User: The target is an HTH hxlR-type domain-containing protein from Bacilli: MKELTIADTENFEIQSCRIEDGLEVLSGKWKLKILMQIFKNPTIRFSVLQKAIPGITQKMLTKNLRELEAEELIERRVYPTIPPKVEYALTEHGKELAPILDQLHYFGLKHRSYLEQKVNQKNG

The starting antibody Fv, numbered sequentially along each chain, is: VH: EVQLVQSGAEVKKPGASVKVSCKASGYTFTSGDIYWVRQAPGQGLEWIGEITPATRLTNFNEKFKSRATLTVDTSTSTAYLELSSLRSEDTAVYYCARGYGMDYWGQGTLVTVSS VL: DIQMTQSPSSLSASVGDRVTITCKASQNVFLGLAWFQQKPGKAPKGLIYSVAFLQSGVPSRFSGSGSGTDFTLTISSLQPEDFATYYCQQRFNGQITFGQGTKVEIK

Structure prediction before any mutation:
């Protein structure tokens, strides 16, 4: 639901902020891990993806792939072989996540280093 | 118009130290990291380290960690690299760059180390 | 330590040629792969970040691809201004490492 206050341009800018919509695509225990694996292996089969994510069940992987596909971040590719070959790949829209994930990883490294530096300063 | 303007060329003897400055303009100095990269004559690029101006958090190439010091002066929007115990193999052009993608680079500072 | 090995070390090509440069990492670098161009006497210029994303102002004839440990920079139709040295760079593990460079020369 969009709330727009015509008399307040600051409230208009706040209402146009979609940070939570962006974070929703990475929400839950599995979506981020799934996306990371698909970025590492641009066309990946279900069984390979499941093996690459410790602890994920077939049911949980299926559910999360459906949700990511419904968001048009990934696409399911079915090839007419015997047995049928099914792979998952990023859509062009999903690929826009690459620089975001890359920089989030970079921040994670800096954040860990920052906390370690503070501990060392207290003990030194 | 982002600009990084570095200090002039330096000639040093082995064992000395050098301090290269990098003055930033055209953006909020504390909004991006400053990286230092060097290039010896005829050689490739070698990362020295980086500093986060807002927190002064540093991260160094292990090769330089014992000899390199990175500092900033936020009041003048200037970053500094100091490299001590210079050797002849430290002769290089020293560059500063800013931003995650190293999208803006200084003009380079030639440091010559000779006896 | 993540080592970045470029191939070839140098190549000769003509204007209009398709040029491919590869970069191999000693371990997976995820999305932390970039490409730089450098002309003699000048600072490097960023071309590609996060594997495949063009920096602002970079011509569409440049493209990046690859994943994990194997990455490729492609120039679809080489132009006179593209004769330069190209470097890949990784920044996955908190240490920034450049490849040794690939010099692209006129044939």
């Amino acid at each position: 639901m969009k709330e727009l206050t015509i008399a307040d341009t600051e409230n208009f800018e706040i209402q146009s902020c979609r940070i939570e919509d962006g974070l929703e695509v990475l929400s839950g225990k599995w979506k981020l891990k799934i996306l990371m694996q698909i970025f590492k292996n641009p066309t990946i089969r279900f069984s390979v993806l499941q093996k690459a994510i410790p602890g994920i069940t077939q049911k949980m992987l299926t559910k999360n792939l459906r949700e990511l596909e419904a968001e048009e971040l990934i696409e399911r590719r079915v090839y007419p072989t015997i047995p049928p070959k099914v792979e998952y790949a990023l859509t062009e829209h999903g690929k826009e996540l690459a620089p975001i994930l890359d920089q989030l990883h970079y921040f994670g490294l800096k954040h860990r280093s920052y906390l370690e530096q503070k501990v060392n300063q207290k003990n030194g | 118009e982002v600009q990084l303007v570095q200090s002039g060329a330096e000639v040093k003897k082995p064992g000395a130290s050098v301090k290269v400055s990098c003055k930033a303009s055209g953006y909020t100095f504390t909004s991006g990291d400053i990286y230092w990269v060097r290039q010896a004559p005829g050689q490739g690029l070698e990362w020295i380290g980086e500093i986060t101006p807002a927190t002064r958090l540093t991260n160094f190439n292990e090769k330089f960690k014992s000899r390199a010091t990175l500092t900033v002066d936020t009041s003048t929007s200037t970053a500094y690299l100091e490299l001590s115990s210079l050797r002849s193999e430290d002769t290089a052009v020293y560059y500063c760059a800013r931003g995650y993608g190293m999208d803006y680079w200084g003009q380079g500072t030639l440091v010559t180390v000779s006896s | 330590d993540i080592q970045m090995t470029q191939s070839p070390s140098s190549l000769s090509a003509s204007v209009g040629d398709r040029v491919t440069i590869t970069c191999k990492a000693s371990q997976n670098v995820f999305l932390g792969l970039a490409w730089f161009q450098q002309k003699p006497g000048k600072a490097p210029k960023g071309l590609i970040y996060s594997v495949a994303f063009l920096q602002s102002g970079v011509p569409s004839r440049f493209s990046g691809s690859g994943s994990g440990t194997d990455f490729t920079l492609t120039i679809s139709s080489l132009q006179p201004e593209d004769f330069a040295t190209y470097y890949c760079q990784q920044r996955f593990n908190g240490q920034i490492t450049f490849g040794q460079g690939t010099k692209v020369e006129i044939k």

Advisor: All structures and binding outcomes here are computed predictions, not measurements.

User: After VH D33E with VL N28T and F92Q, does the binder attach better?

Advisor: No, it is predicted to attach about as before, so the start remains the running best. VH E33 keeps the salt bridge to target K110 but trades a hydrogen bond to target Y106 for packing. VL T28 loses a marginal contact with target K40. VL Q92 stops packing against target H105 but keeps its backbone hydrogen bond there.

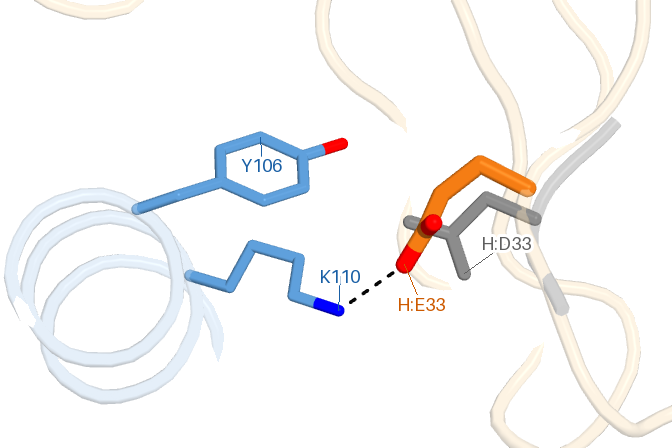
VH D33E beside target Y106 and K110, with the old side chain gray, the new one orange and target residues blue. Throughout, dashed lines are the polar contacts of just the one model drawn; only those that persist from model to model count as bonds in the text.

User: Do VH T58S with VL F53L and F92L bring stronger binding?

Advisor: No, predicted binding weakens greatly, and no reliable pose emerges. Beforehand, VL F53 covers target E96, A98 and P99, VL F92 lies against target H105, and VH T58 grazes target Q117. Losing two aromatic faces may be the cause.

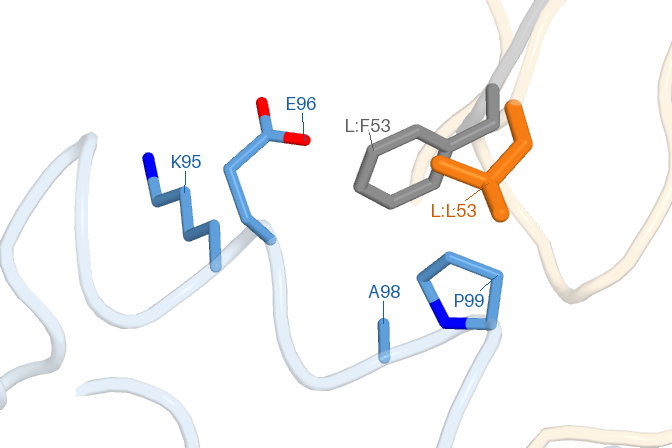
VL F53L, overlaid on the earlier pose, with target K95, E96, A98 and P99.

User: How do VL N93S and G94S affect the bound state?

Advisor: The modelled bound state is stabilised, and this mutant becomes the running best. Both CDR-L3 positions only brush target L109 before and after, so the contacts don't explain the gain.

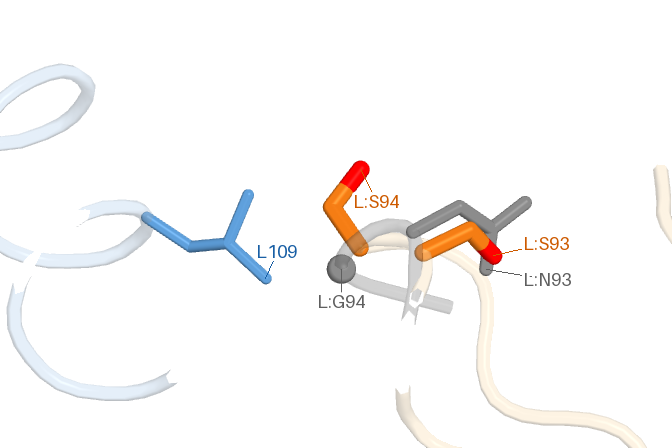
VL N93S and G94S near target L109.

User: Do VL L31K and F92Q improve binding, or are they a liability?

Advisor: They are a large predicted liability, leaving no trustworthy pose. VL L31 sits against target F39, A98 and D102, a partly hydrophobic patch where a charge may be costly to bury. VL F92Q, facing target H105, appeared earlier in a neutral mutant, so the lysine is the likelier cause.

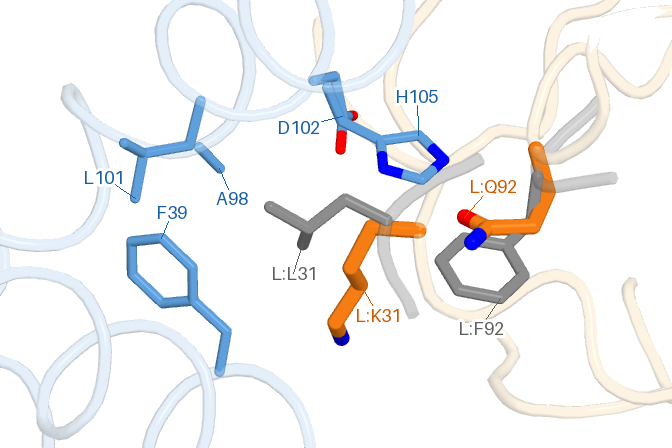
VL L31K and F92Q with target F39, A98, L101, D102 and H105.

User: With VH Y100W plus VL N28E and F92M, does the binder attach better?

Advisor: Yes, it is predicted to attach better, and all three join the running best. VL E28 turns a glancing contact with target K40 into a salt bridge. VH W100, in CDR-H3, gives up a hydrogen bond to target D102 but still lies across D102, Q103 and Y106. VL M92 preserves the packing and backbone hydrogen bond at target H105. The new charge pair plausibly helps, though no mutation is tested alone.

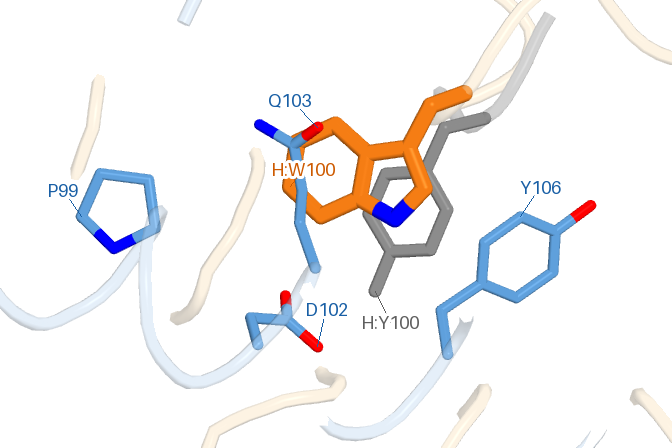
VH Y100W with target P99, D102, Q103 and Y106.

User: Do VL E28Y and F53E give stronger binding than the running best?

Advisor: No, computed binding weakens. VL Y28 touches target K40 without a salt bridge. VL F53 spans target K95, E96, A98 and P99, whereas glutamate reaches only P99 and brings negative charge near E96. Either loss could matter.

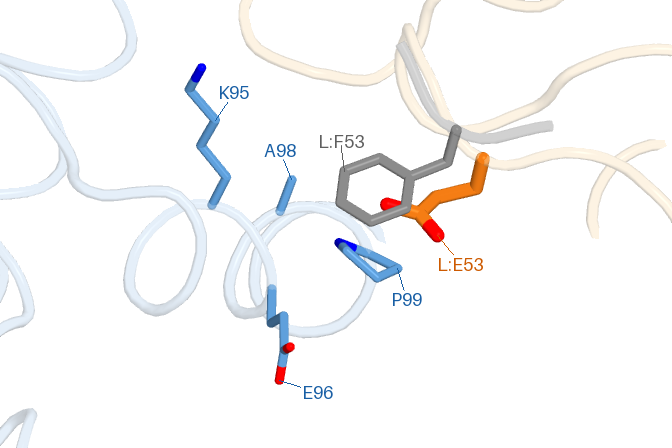
VL F53E with target K95, E96, A98 and P99.

User: What do VH W100F and VL S56N do to the bound state?

Advisor: It is essentially unaltered in the prediction, and the running best stays. VH F100 covers the same target D102, Q103 and Y106, suggesting that a smaller ring suffices. VL position 56 makes no lasting contact either way.

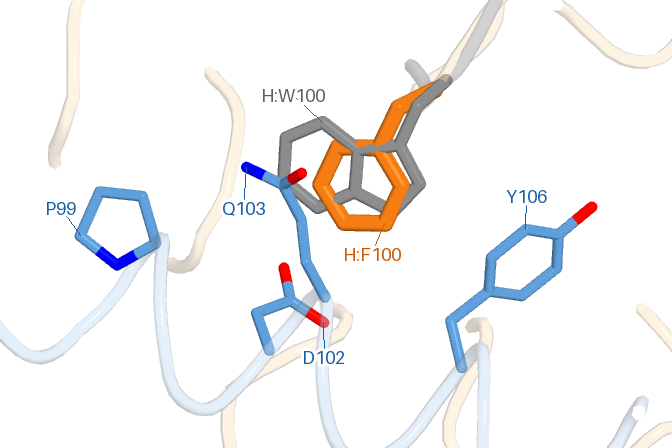
VH W100F with target P99, D102, Q103 and Y106.

User: Are VH Y35W with VL S50P and S94K an improvement or a liability?

Advisor: They are a large predicted liability. VL P50 lacks serine's hydrogen bond to target D102, VL Y49 shifts from target P99 to D102, and VH T52 loses its bond to target K110. VH W35 still bonds to target Y106, and VL K94 gains a hydrogen bond to target S113 and a salt bridge to E116. These additions apparently cannot offset the disruption.

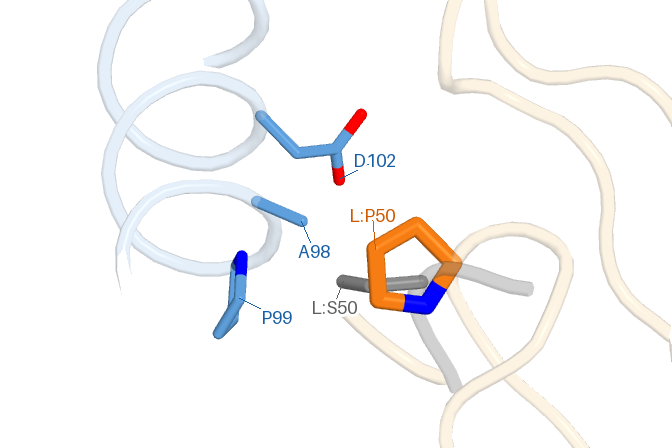
VL S50P with target A98, P99 and D102.

User: After VH D33A with VL S50L and S56R, is attachment better?

Advisor: No, the modelled binder attaches far less well, and in a different pose. VH A33 loses aspartate's links to target Y106 and K110. VL L50 meets target K95 and A98 instead of P99 and D102, while VL R56 finds no stable partner. Removing polar anchors from both chains may let the binder slip.

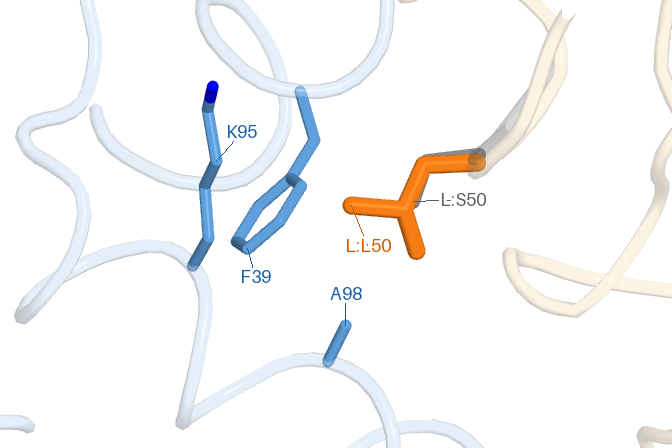
VL S50L, with the old binder overlaid on the new pose, beside target F39, K95 and A98.

User: Does stronger binding result from VH W100F with VL E28N and F53Y?

Advisor: No, predicted binding weakens. VH F100 keeps its contacts and was tolerated earlier, which points to the VL mutations. VL N28 forfeits the salt bridge to target K40. VL Y53 bonds to the backbone of target K95 but leaves E96 and A98. In the framework, VL Y49 comes off target P99, and VL S67 loses a hydrogen bond to target K40's backbone.

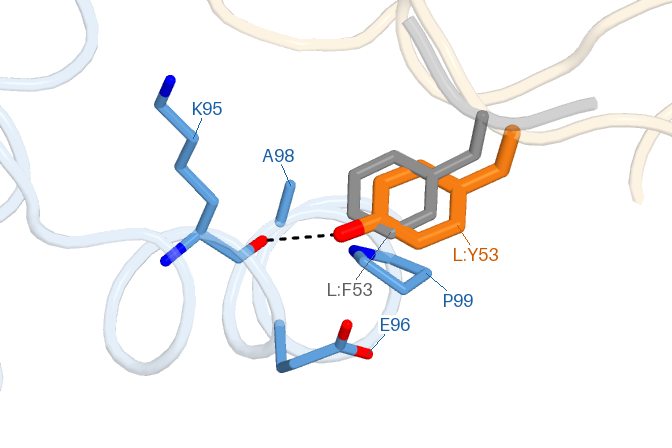
VL F53Y with target K95, E96, A98 and P99.

User: How does the bound state respond to VH W100Y with VL M92P and S94M?

Advisor: It is predicted to be destabilised. VL P92 loses the backbone hydrogen bond to target H105, perhaps because proline constrains the loop and has no amide hydrogen. Hydrogen bonds from VH D33 to target Y106 and from VL S67 to target K40 also go. VH Y100 regains its bond to target D102 and VL M94 rests against target Y106 and L109, seemingly without compensating.

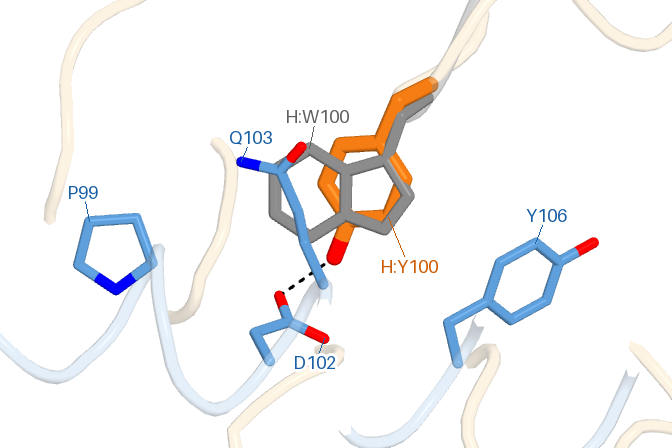
VH W100Y with target P99, D102, Q103 and Y106.

User: Do VH W100Y and VL S50H help binding or hinder it?

Advisor: They hinder predicted binding severely, and the pose is unresolved. Tyrosine at VH 100 fits in earlier designs, so suspicion falls on VL H50, which may be too bulky for serine's place against target P99 and D102.

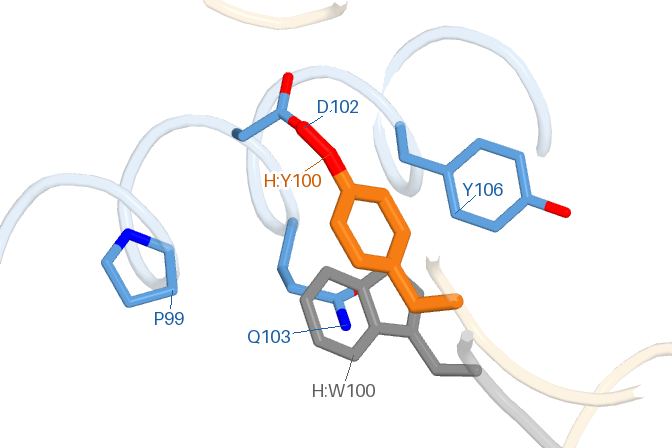
VH W100Y beside target P99, D102, Q103 and Y106.

User: Does the binder attach better with VL L31K and S50Y?

Advisor: No, it is expected to attach far less well, with no dependable pose to inspect. In the running best, VL L31 nestles among target F39, A98, L101 and D102, and VL S50 bonds to that same D102. Added charge and bulk probably suit this spot poorly.

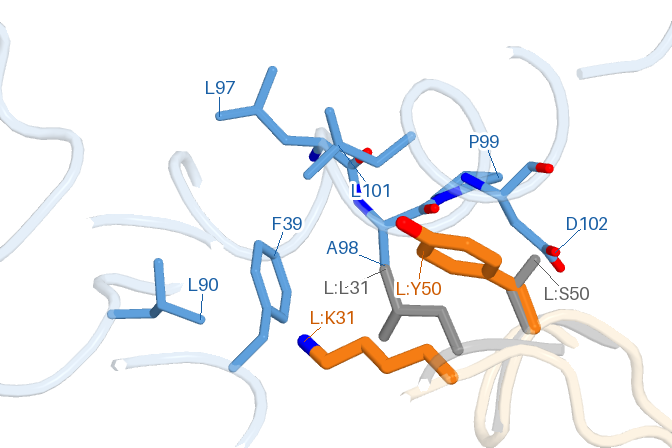
VL L31K and S50Y, overlaid on the earlier pose, with target residues including F39, A98, P99, L101 and D102.

User: Do VH W100Y with VL F30L and G32L strengthen binding?

Advisor: No, computed binding weakens sharply. VL L30 keeps target K40 but loses the ring's hydrophobic contacts with M36 and F39. VL L32 presses against target D102 and H105, where glycine only skimmed D102. Lost packing or crowding may be responsible, despite VH Y100 hydrogen bonding to target D102.

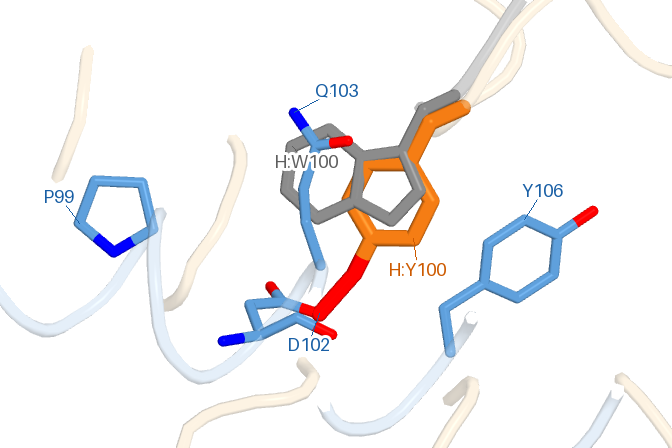
VH W100Y with target P99, D102, Q103 and Y106.

User: What is the impact of VH Y35M and L57S with VL Y49M on the bound state?

Advisor: The modelled complex is strongly destabilised. VH M35 touches target Y106 without tyrosine's hydrogen bond. VH S57 swaps leucine's broad contact with target K110, S113, Y114 and Q117 for a hydrogen bond to Q117. VL M49 scarcely reaches target P99, where the ring rested. Each loss may contribute.

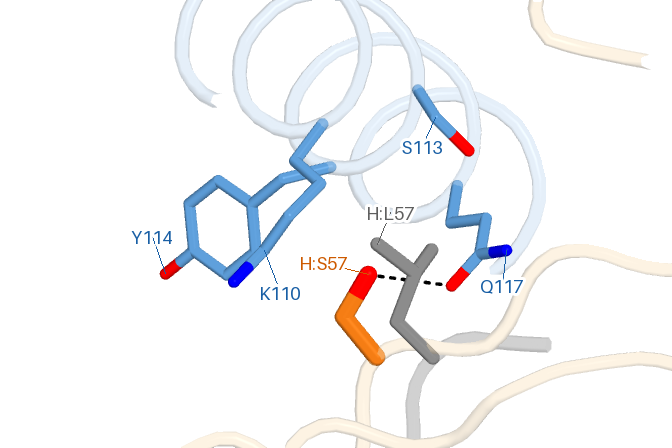
VH L57S with target K110, S113, Y114 and Q117.

User: Do VH D33S with VL E28K and F53Y improve binding, or are they a liability?

Advisor: They are a large predicted liability. VH S33 hydrogen bonds to target K110 but loses the salt bridge and the bond to target Y106. VL K28 leaves target K40, plausibly repelled, and only grazes N41. VL Y53 again bonds to target K95's backbone and loses E96. Breaking both charge pairs is a likely explanation.

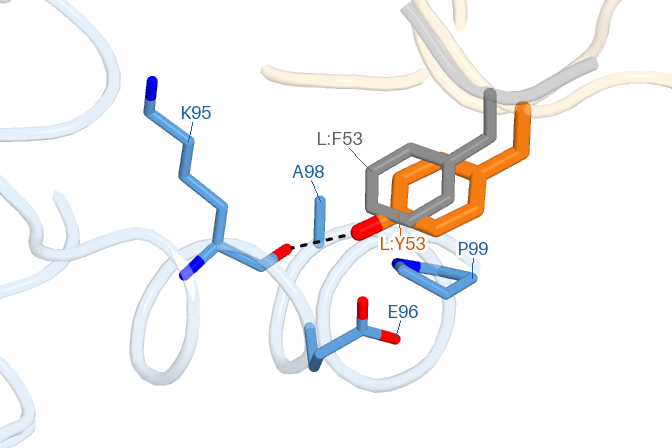
VL F53Y beside target K95, E96, A98 and P99.

User: Which design is best overall, and what does this target want?

Advisor: The best carries VH Y100W and VL N28E, F92M, N93S and G94S. It is predicted to bind far better than the start, with moderate confidence in its interface.

Its sequence is: VH: EVQLVQSGAEVKKPGASVKVSCKASGYTFTSGDIYWVRQAPGQGLEWIGEITPATRLTNFNEKFKSRATLTVDTSTSTAYLELSSLRSEDTAVYYCARGWGMDYWGQGTLVTVSS VL: DIQMTQSPSSLSASVGDRVTITCKASQEVFLGLAWFQQKPGKAPKGLIYSVAFLQSGVPSRFSGSGSGTDFTLTISSLQPEDFATYYCQQRMSSQITFGQGTKVEIK

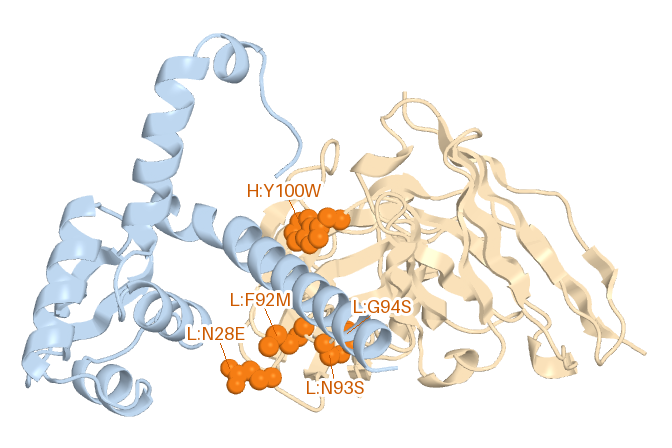
The whole final complex, with the target pale blue, the binder pale orange and side chains that differ from the start as orange spheres.

The predictions favor acidic side chains at VH 33 and VL 28, facing target K110 and K40. Along the target's helical surface, they favor an aromatic ring at VH 100 over target D102, Q103 and Y106, and a hydrogen-bonding partner for that Y106 at VH 35. Hydrophobic packing comes from VL F30 and L31 around target F39, VL F53 over target A98 and P99, and VH L57 by target Y114. They also favor a small serine at VL 50 for target D102, a backbone at VL 92 able to bond to target H105, and the serine pair at VL 93 and 94.

Because the mutations come in groups, what to avoid is inferred: broken salt bridges, charge at VL 31 or 53, bulk at VL 32 or 50, proline at VL 50 or 92, and smaller side chains at the hydrophobic contacts.